Antibody recognition of the REDY-like protein HapK

The target was the REDY-like protein HapK from Amnibacterium: MLRAVYVRTLKEGVTDDEYIDAWMPEGTAREDYPARVTVSHSTVDERSTVTVFEFEGDPEHVLDDLGALVRPDWRDRVGALVEHTDVETIFVETVSYGSVEAPASA

The starting antibody Fv, numbered sequentially along each chain, was: VH: EVQLQQSGAELVKPGASVKLSCKASGYDFTKYSLHWVKQRPGQGLEWIGLIIPDRDSTYYNEKFKTRATLTVDKSSSTAYMQLSSLTSEDSAVYYCARRSEGTFIDYFAVWGTGTTVTVSS VL: QIVLTQSPALMAASPGEKVTITCSVSSSIGIFGLHWYQQKSETSPKPWIYGASNLASGVPIRFSGSGSGTSYSLTISSLEAEDAATYYCQQIAEPPYTFGGGTKLEIK

In silico complex, binder last:
């Protein structure tokens, strides 16, 4: 399990839909997306966000796997919406345990 | 083969405007942003801005925002940069550049041939 | 904006020598946003190293890149005459995208 992690400060007034559209491949529905994605906002500064891409992959092919998850000019499109990126890195999960109680179905 | 063919050298007077072209071939023009970069003689590279053709969206380096205008003509796969109120400090080679493809890491993989602009009285 | 400072601005070295060029970044960036370009006289820049450490197509294996955060380098393990050029680092982690001032490498 690989995680690409982005900690970003978005420009004022940027919505989640605008932000996701900046990197989401054109013509791809979210239900068909080949990774689990979470976008989370800081509880103390809503412009501060964490985006995590969780996907199965080989660390030796991580750049190709990530390339398939985003549109070709995603960095320019995201850059227009972001004041700065504090973290950009990839993690390999080495330990996993425990569970959380599932939230009520929406 | 991906290519960016730029217009020929320009000799212009102070206070005038110039419009430079960058004709793209070998790829889907609407899929990739194009960037413009300035290089003064004997000096480094300076990013002017970018244009995203399918949305006609632009982002400018603040230094150039009041004088530079980036446009595209999708039907001819051509990007343009217009630079107004020219001074001698605008004498430079201007490049267009396109991002890489087939990798997550974007860099300027394809550079245009460059257009020399000379501003002289 | 993010400022890139290259060192040295100018250097000369003999064939066979190891050469290291540095790029200091004013605030930490992800390694995927740091790139190097080679430019020879009267030609367009060429992509050389991308994502801090990946060689662009056709770049000889004597070149390598390393670094993270605010400190990056380009190394030539054994200098060859064809390596005489100006090398630029670039960040594209966030706009405005910026370049280093360049390092001009000459052969002695």
């Amino acid at each position: 399990m690989l995680r690409a992690v982005y900690v970003r400060t978005l420009k004022e007034g940027v919505t989640d839909d605008e932000y996701i559209d900046a990197w989401m491949p054109e013509g791809t529905a979210r239900e068909d997306y080949p990774a689990r994605v979470t976008v989370s906002h800081s509880t103390v500064d809503e412009r501060s966000t964490v985006t995590v891409f969780e996907f199965e992959g080989d660390p030796e092919h991580v750049l190709d796997d990530l390339g398939a998850l985003v549109r070709p000019d995603w960095r320019d499109r995201v850059g227009a919406l972001v004041e700065h990126t504090d973290v950009e890195t990839i993690f390999v999960e080495t330990v996993s345990y425990g569970s959380v109680e599932a939230p009520a179905s929406a | 083969e991906v290519q960016l063919q730029q217009s020929g050298a320009e000799l212009v007077k102070p206070g005038a405007s110039v419009k430079l072209s960058c004709k793209a071939s070998g790829y889907d023009f609407t899929k990739y942003s194009l960037h413009w970069v300035k290089q003064r003689p004997g000096q480094g590279l300076e990013w002017i801005g970018l244009i995203i053709p399918d949305r006609d969206s632009t982002y400018y380096n603040e230094k150039f925002k009041t004088r530079a205008t980036l446009t595209v003509d999708k039907s001819s796969s051509t990007a343009y940069m217009q630079l107004s109120s020219l001074t001698s400090e605008d004498s430079a080679v201007y490049y267009c550049a396109r991002r890489s493809e087939g990798t997550f890491i974007d860099y300027f993989a394809v550079w245009g041939t460059g257009t020399t602009v000379t501003v002289s009285s | 904006q993010i400022v890139l400072t290259q060192s040295p601005a100018l250097m000369a070295a003999s064939p066979g020598e190891k050469v290291t060029i540095t790029c200091s970044v004013s605030s930490s960036i992800g390694i995927f946003g740091l790139h190097w370009y080679q430019q020879k006289s009267e030609t367009s820049p060429k992509p050389w190293i991308y994502g801090a450490s990946n060689l662009a197509s056709g770049v000889p294996i004597r070149f390598s890149g390393s670094g993270s955060g605010t400190s990056y380098s380009l190394t030539i393990s054994s200098l060859e005459a064809e390596d005489a050029a100006t090398y630029y680092c670039q960040q594209i982690a966030e706009p405005p995208y910026t370049f280093g001032g360049g390092t001009k490498l000459e052969i002695k």

All structures and binding outcomes here were predicted by computer, not measured.

1. The candidate with heavy-chain L50D/D54L and light-chain F32A was predicted to grip the target more loosely than the starting design, which remained the working design. Heavy-chain Leu50 had rested against target Asp76, heavy-chain Asp54 had paired with target Arg71 and Arg77, and light-chain Phe32 had covered target Leu63, Glu88 and Ile90. The candidate could not be placed reliably, so repulsion from Asp76, lost salt bridges and lost packing were only possible causes.

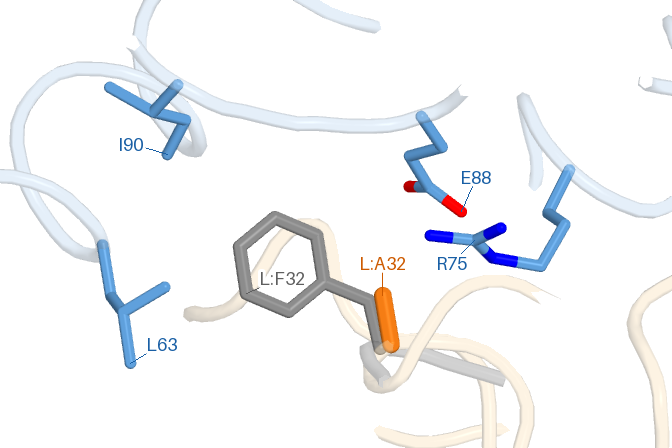
Light-chain F32A, overlaid on the earlier pose, with the old side chain gray, the new one orange and target Leu63, Arg75, Glu88 and Ile90 blue. In every panel, a dashed line is a polar contact in that particular model; the text follows the consensus of the predictions, so the two can differ.

2. With heavy-chain K31D/T103A, computed binding came out about equal to that of the working design, and neither substitution was kept. Position 31 lost a marginal contact with target Glu26, and position 103 with target Leu63. Both had only grazed the target, which probably explained the tolerance of a reversed charge and a smaller side chain.

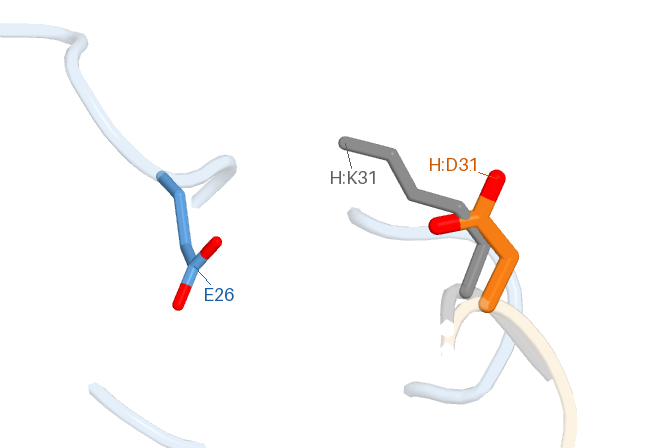
Heavy-chain K31D with target Glu26.

3. For heavy-chain I52M/F104V, the prediction was essentially no change in affinity, and the pair was set aside. Met52 lay against target Arg77, as isoleucine had. Val104 retained target Leu63, Leu66, Gly67 and Trp74 but no longer reached Tyr6 or Val70. A new hydrogen bond between its backbone and that of Leu63 may have offset the loss of the ring.

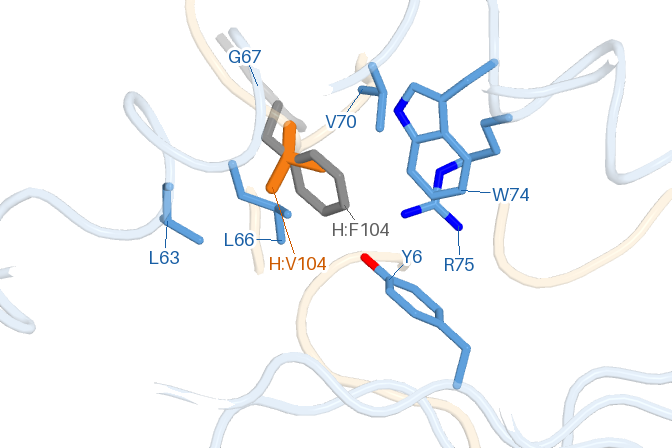
Heavy-chain F104V with target Tyr6, Leu63, Leu66, Gly67, Val70 and Trp74.

4. The modelled grip of the light-chain G30D/P95A candidate was no tighter or looser than before, so the working design stood. Asp30 brought a negative charge near target Glu88 without evident cost, perhaps because it lay at the rim of the interface. Neither proline nor alanine at position 95 engaged the target consistently.

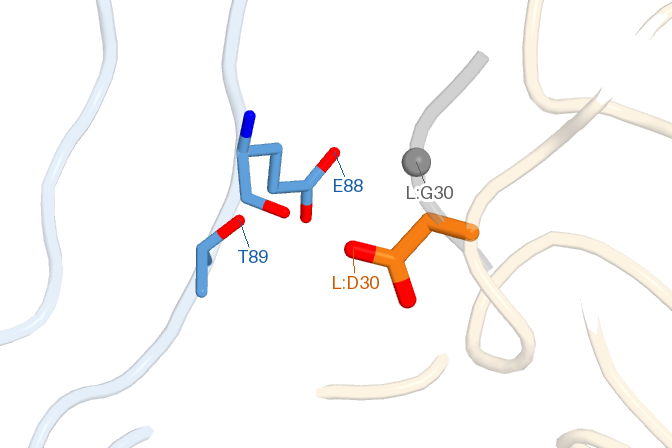
Light-chain G30D with target Glu88 and Thr89.

5. With heavy-chain Y32I, predicted binding came out about level, and the substitution was not retained. The tyrosine in CDR-H1 had leaned on target Pro72, whereas isoleucine only brushed Pro72 and Asp73. Aromatic rings often pair well with proline, but this pairing appeared to contribute little.

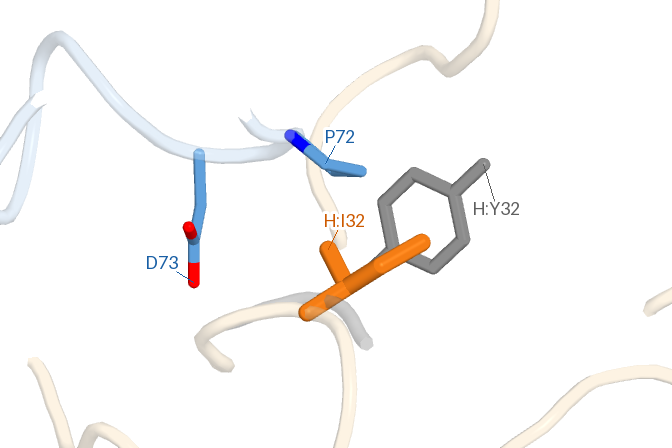
Heavy-chain Y32I with target Pro72 and Asp73.

6. Heavy-chain I52F/I105Y brought a large predicted gain of affinity and became the working design. In CDR-H2, Phe52 spanned target Asp76 and Arg77, where isoleucine had met only Arg77. In CDR-H3, Tyr105 kept the contact with target Leu63, while neighbouring Phe104 left target Val70 and gained a backbone hydrogen bond to target Arg75. The broader aromatic faces plausibly fitted the surface better, although neither substitution was tested alone.

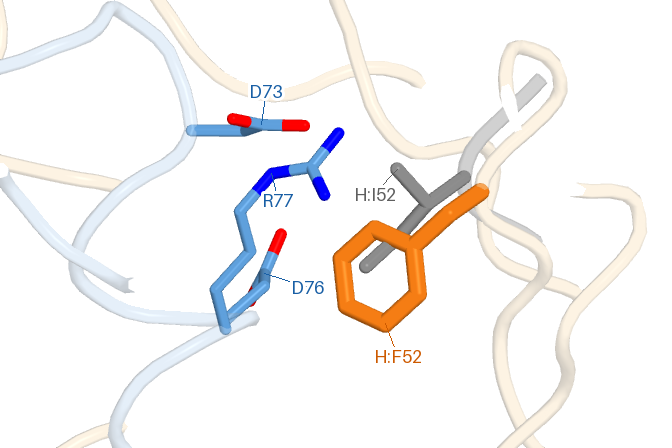
Heavy-chain I52F with target Asp73, Asp76 and Arg77.

7. The heavy-chain K31D/D106P candidate had a looser predicted hold and was dropped. In the working design, Lys31 now formed a salt bridge with target Glu26, and Asp106 with target Arg75. Both bridges disappeared, although Pro106 still lay against Arg75. The earlier tolerance of K31D cast suspicion on the proline, but Lys31 had been less engaged then, so either substitution could have contributed.

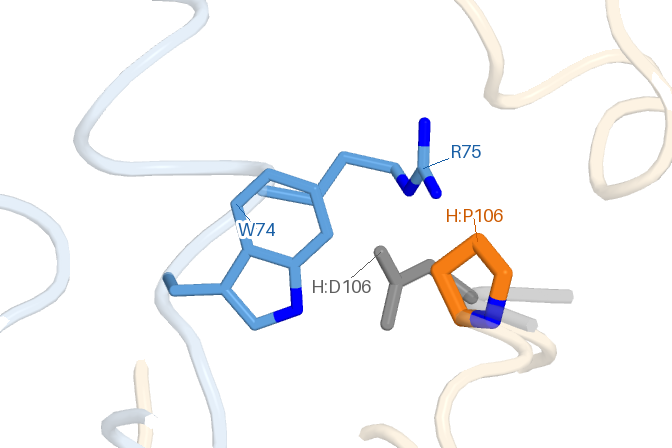
Heavy-chain D106P with target Trp74 and Arg75.

8. With heavy-chain R99L/G102R/T103A, computed binding came out stronger, and all three CDR-H3 substitutions were carried forward. Arg102 formed a salt bridge with target Asp64, where glycine had made no lasting contact. Leu99 gave up arginine's hydrogen bond to the target Pro72 backbone. Ala103 lost threonine's bond to the target Gly67 backbone but nestled against Gly67 and Pro72, keeping its backbone bond to target Trp74. The new charge pair may have outweighed these losses, though its share was not isolated.

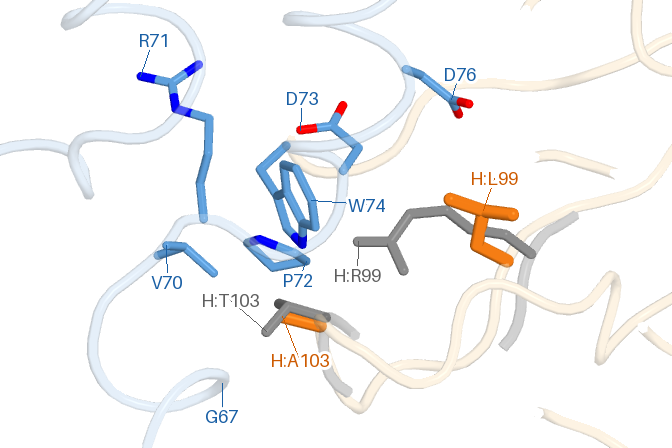
Heavy-chain R99L/T103A with target Gly67, Val70, Pro72, Asp73, Trp74 and Asp76.

9. For heavy-chain K31D/Y105L with light-chain F32N, the predicted outcome was a loss of affinity, and the candidate was rejected. Heavy-chain Tyr105 and light-chain Phe32 had both pressed on target Leu63, with Phe32 also reaching target Glu88. Their smaller replacements made no stable contact, while heavy-chain position 31 stayed peripheral. Uncovering the hydrophobic Leu63 was the likeliest cause.

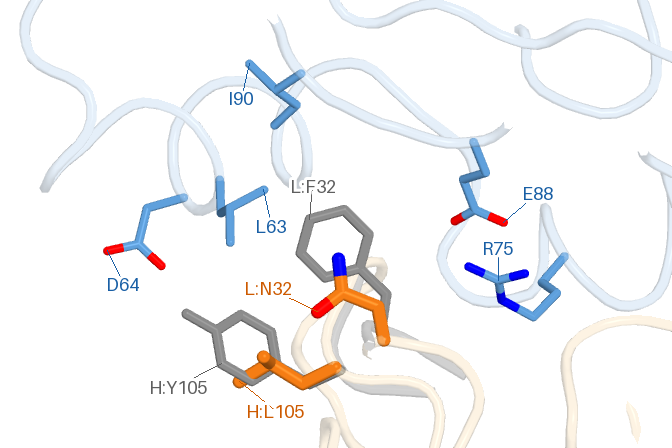
Light-chain F32N and heavy-chain Y105L with target Leu63, Asp64, Arg75, Glu88 and Ile90.

10. The heavy-chain L50G candidate's predicted grip was far looser, and leucine was retained. Glycine lost the contact with target Asp76. Heavy-chain Ser33 also stopped packing there, and heavy-chain Asp106 lost its salt bridge to target Arg75. New contacts, including a hydrogen bond from heavy-chain Tyr59 to Asp76, did not compensate. The bulk of Leu50 therefore seemed to support the surrounding site.

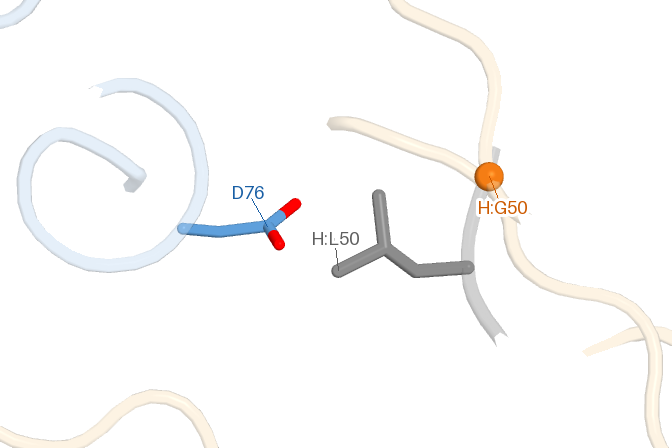
Heavy-chain L50G with target Asp76.

11. With light-chain P95L, modelled binding came out stronger, and the substitution joined the working design. By this stage the CDR-L3 proline touched target Gly79, and leucine extended that contact to Ala80. These small helical residues presumably left room for a longer nonpolar side chain, a reach that alanine in candidate 4 had lacked.

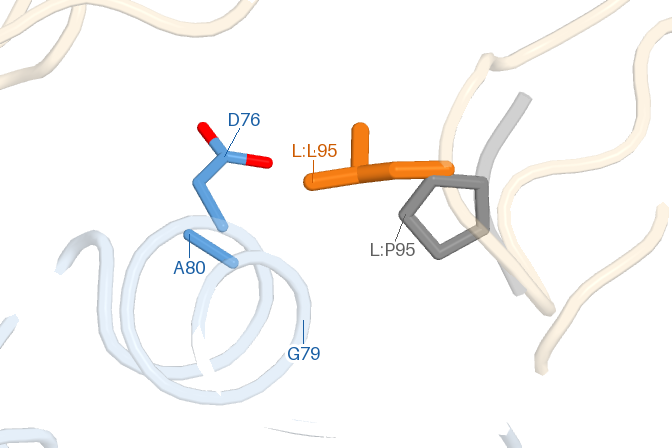
Light-chain P95L with target Asp76, Gly79 and Ala80.

12. Light-chain Y97W gave a predicted loss of affinity and was discarded. Like tyrosine, tryptophan touched and hydrogen-bonded to target Asp76, and it also reached target Arg75. The contacts did not explain the loss.

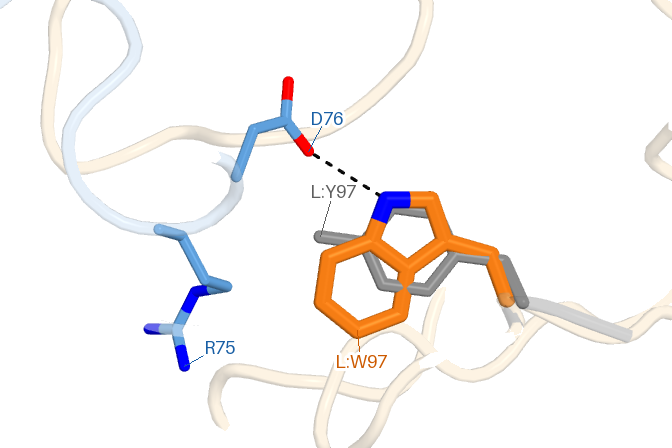
Light-chain Y97W with target Arg75 and Asp76.

13. The candidate with heavy-chain A103V and light-chain L95K was predicted to hold far more loosely and was not adopted. Val103 lost the backbone hydrogen bond to target Trp74. Lys95 exchanged packing on target Gly79 and Ala80 for a bond to the Asp76 backbone. Other contacts lapsed too, including a hydrogen bond from heavy-chain Tyr105 to target Asp64. Either substitution could have been responsible, but branching at position 103 seemed an insufficient explanation, since threonine had allowed the Trp74 bond.

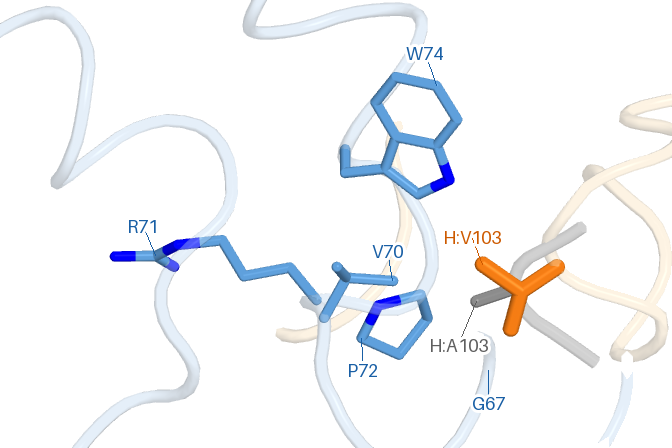
Heavy-chain A103V with target Gly67, Val70, Arg71, Pro72 and Trp74.

14. With light-chain I92T/A93E, predicted binding came out stronger, and both substitutions were kept. Local contacts offered little explanation, as Thr92 lost isoleucine's packing on target Arg75 and Glu93 only skimmed target Thr85. The Fv may instead have settled differently. Heavy-chain Ser33 and Phe52 gained packing on target Asp73, and heavy-chain Tyr59 hydrogen-bonded to target Lys11, although some contacts with target Val70, Arg71 and Trp74 were lost.

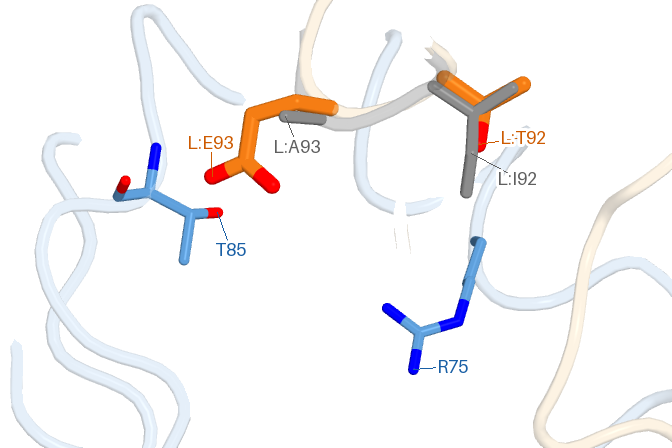
Light-chain I92T/A93E with target Arg75 and Thr85.

15. For heavy-chain D56G/A103P/F104Q, the computed outcome was a loss of affinity, leaving the working design unchanged. Position 56 remained out of steady contact, and positions 103 and 104 kept their partners. A polar glutamine may have suited target Leu63 and Leu66 less well than phenylalanine or valine had. The glycine and proline could also have altered loop flexibility.

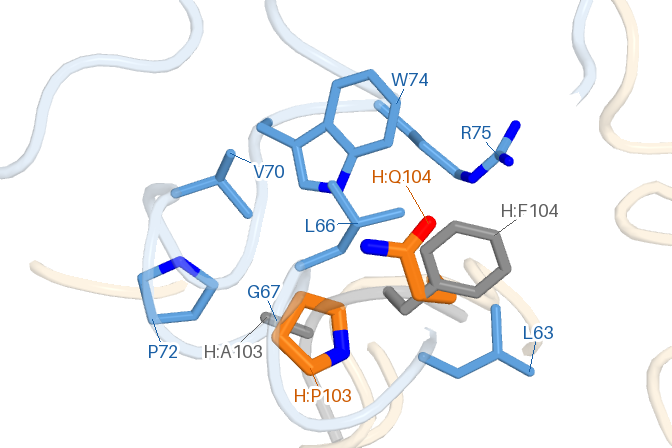
Heavy-chain A103P/F104Q with target Leu63, Leu66, Gly67, Pro72, Trp74 and Arg75.

The best design was candidate 14, predicted to bind far more strongly than the starting Fv. It carried heavy-chain I52F/R99L/G102R/T103A/I105Y and light-chain I92T/A93E/P95L: VH: EVQLQQSGAELVKPGASVKLSCKASGYDFTKYSLHWVKQRPGQGLEWIGLIFPDRDSTYYNEKFKTRATLTVDKSSSTAYMQLSSLTSEDSAVYYCARLSERAFYDYFAVWGTGTTVTVSS VL: QIVLTQSPALMAASPGEKVTITCSVSSSIGIFGLHWYQQKSETSPKPWIYGASNLASGVPIRFSGSGSGTSYSLTISSLEAEDAATYYCQQTEELPYTFGGGTKLEIK

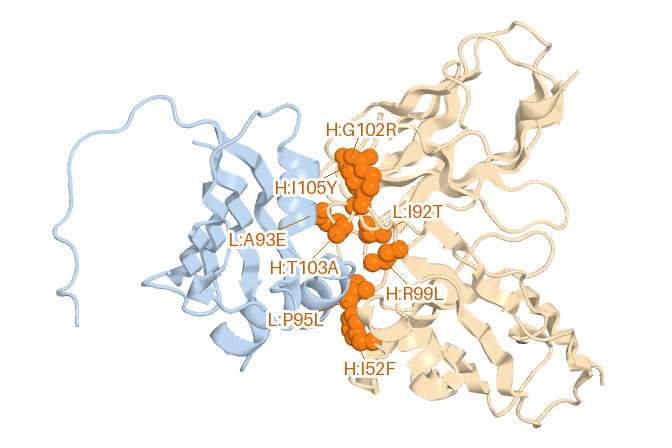
The final complex, with the target pale blue, the binder pale orange and side chains that differ from the start as orange spheres.

Overall, the predictions favoured a binder that enclosed target Asp76, with hydrogen bonds from heavy-chain Ser33 and His35 and light-chain Tyr97, and packing from heavy-chain Leu50 and Phe52. Single substitutions gave the firmest evidence, supporting leucine at heavy-chain 50, tyrosine at light-chain 97, and leucine at light-chain 95 against target Gly79 and Ala80.

Combined substitutions suggested aromatic rings at heavy-chain 52 and 105 and light-chain 32, and a nonpolar side chain at heavy-chain 104 against target Leu63 and Leu66. The favoured designs also paired heavy-chain Arg102 with target Asp64 and kept the backbone bond from heavy-chain Ala103 to target Trp74.

The predictions argued against glycine at heavy-chain 50 and tryptophan at light-chain 97. Less certainly, they disfavoured polar replacements at heavy-chain 104 or light-chain 32 and 95, and removal of heavy-chain Asp54 or Asp106, which faced the target's arginines.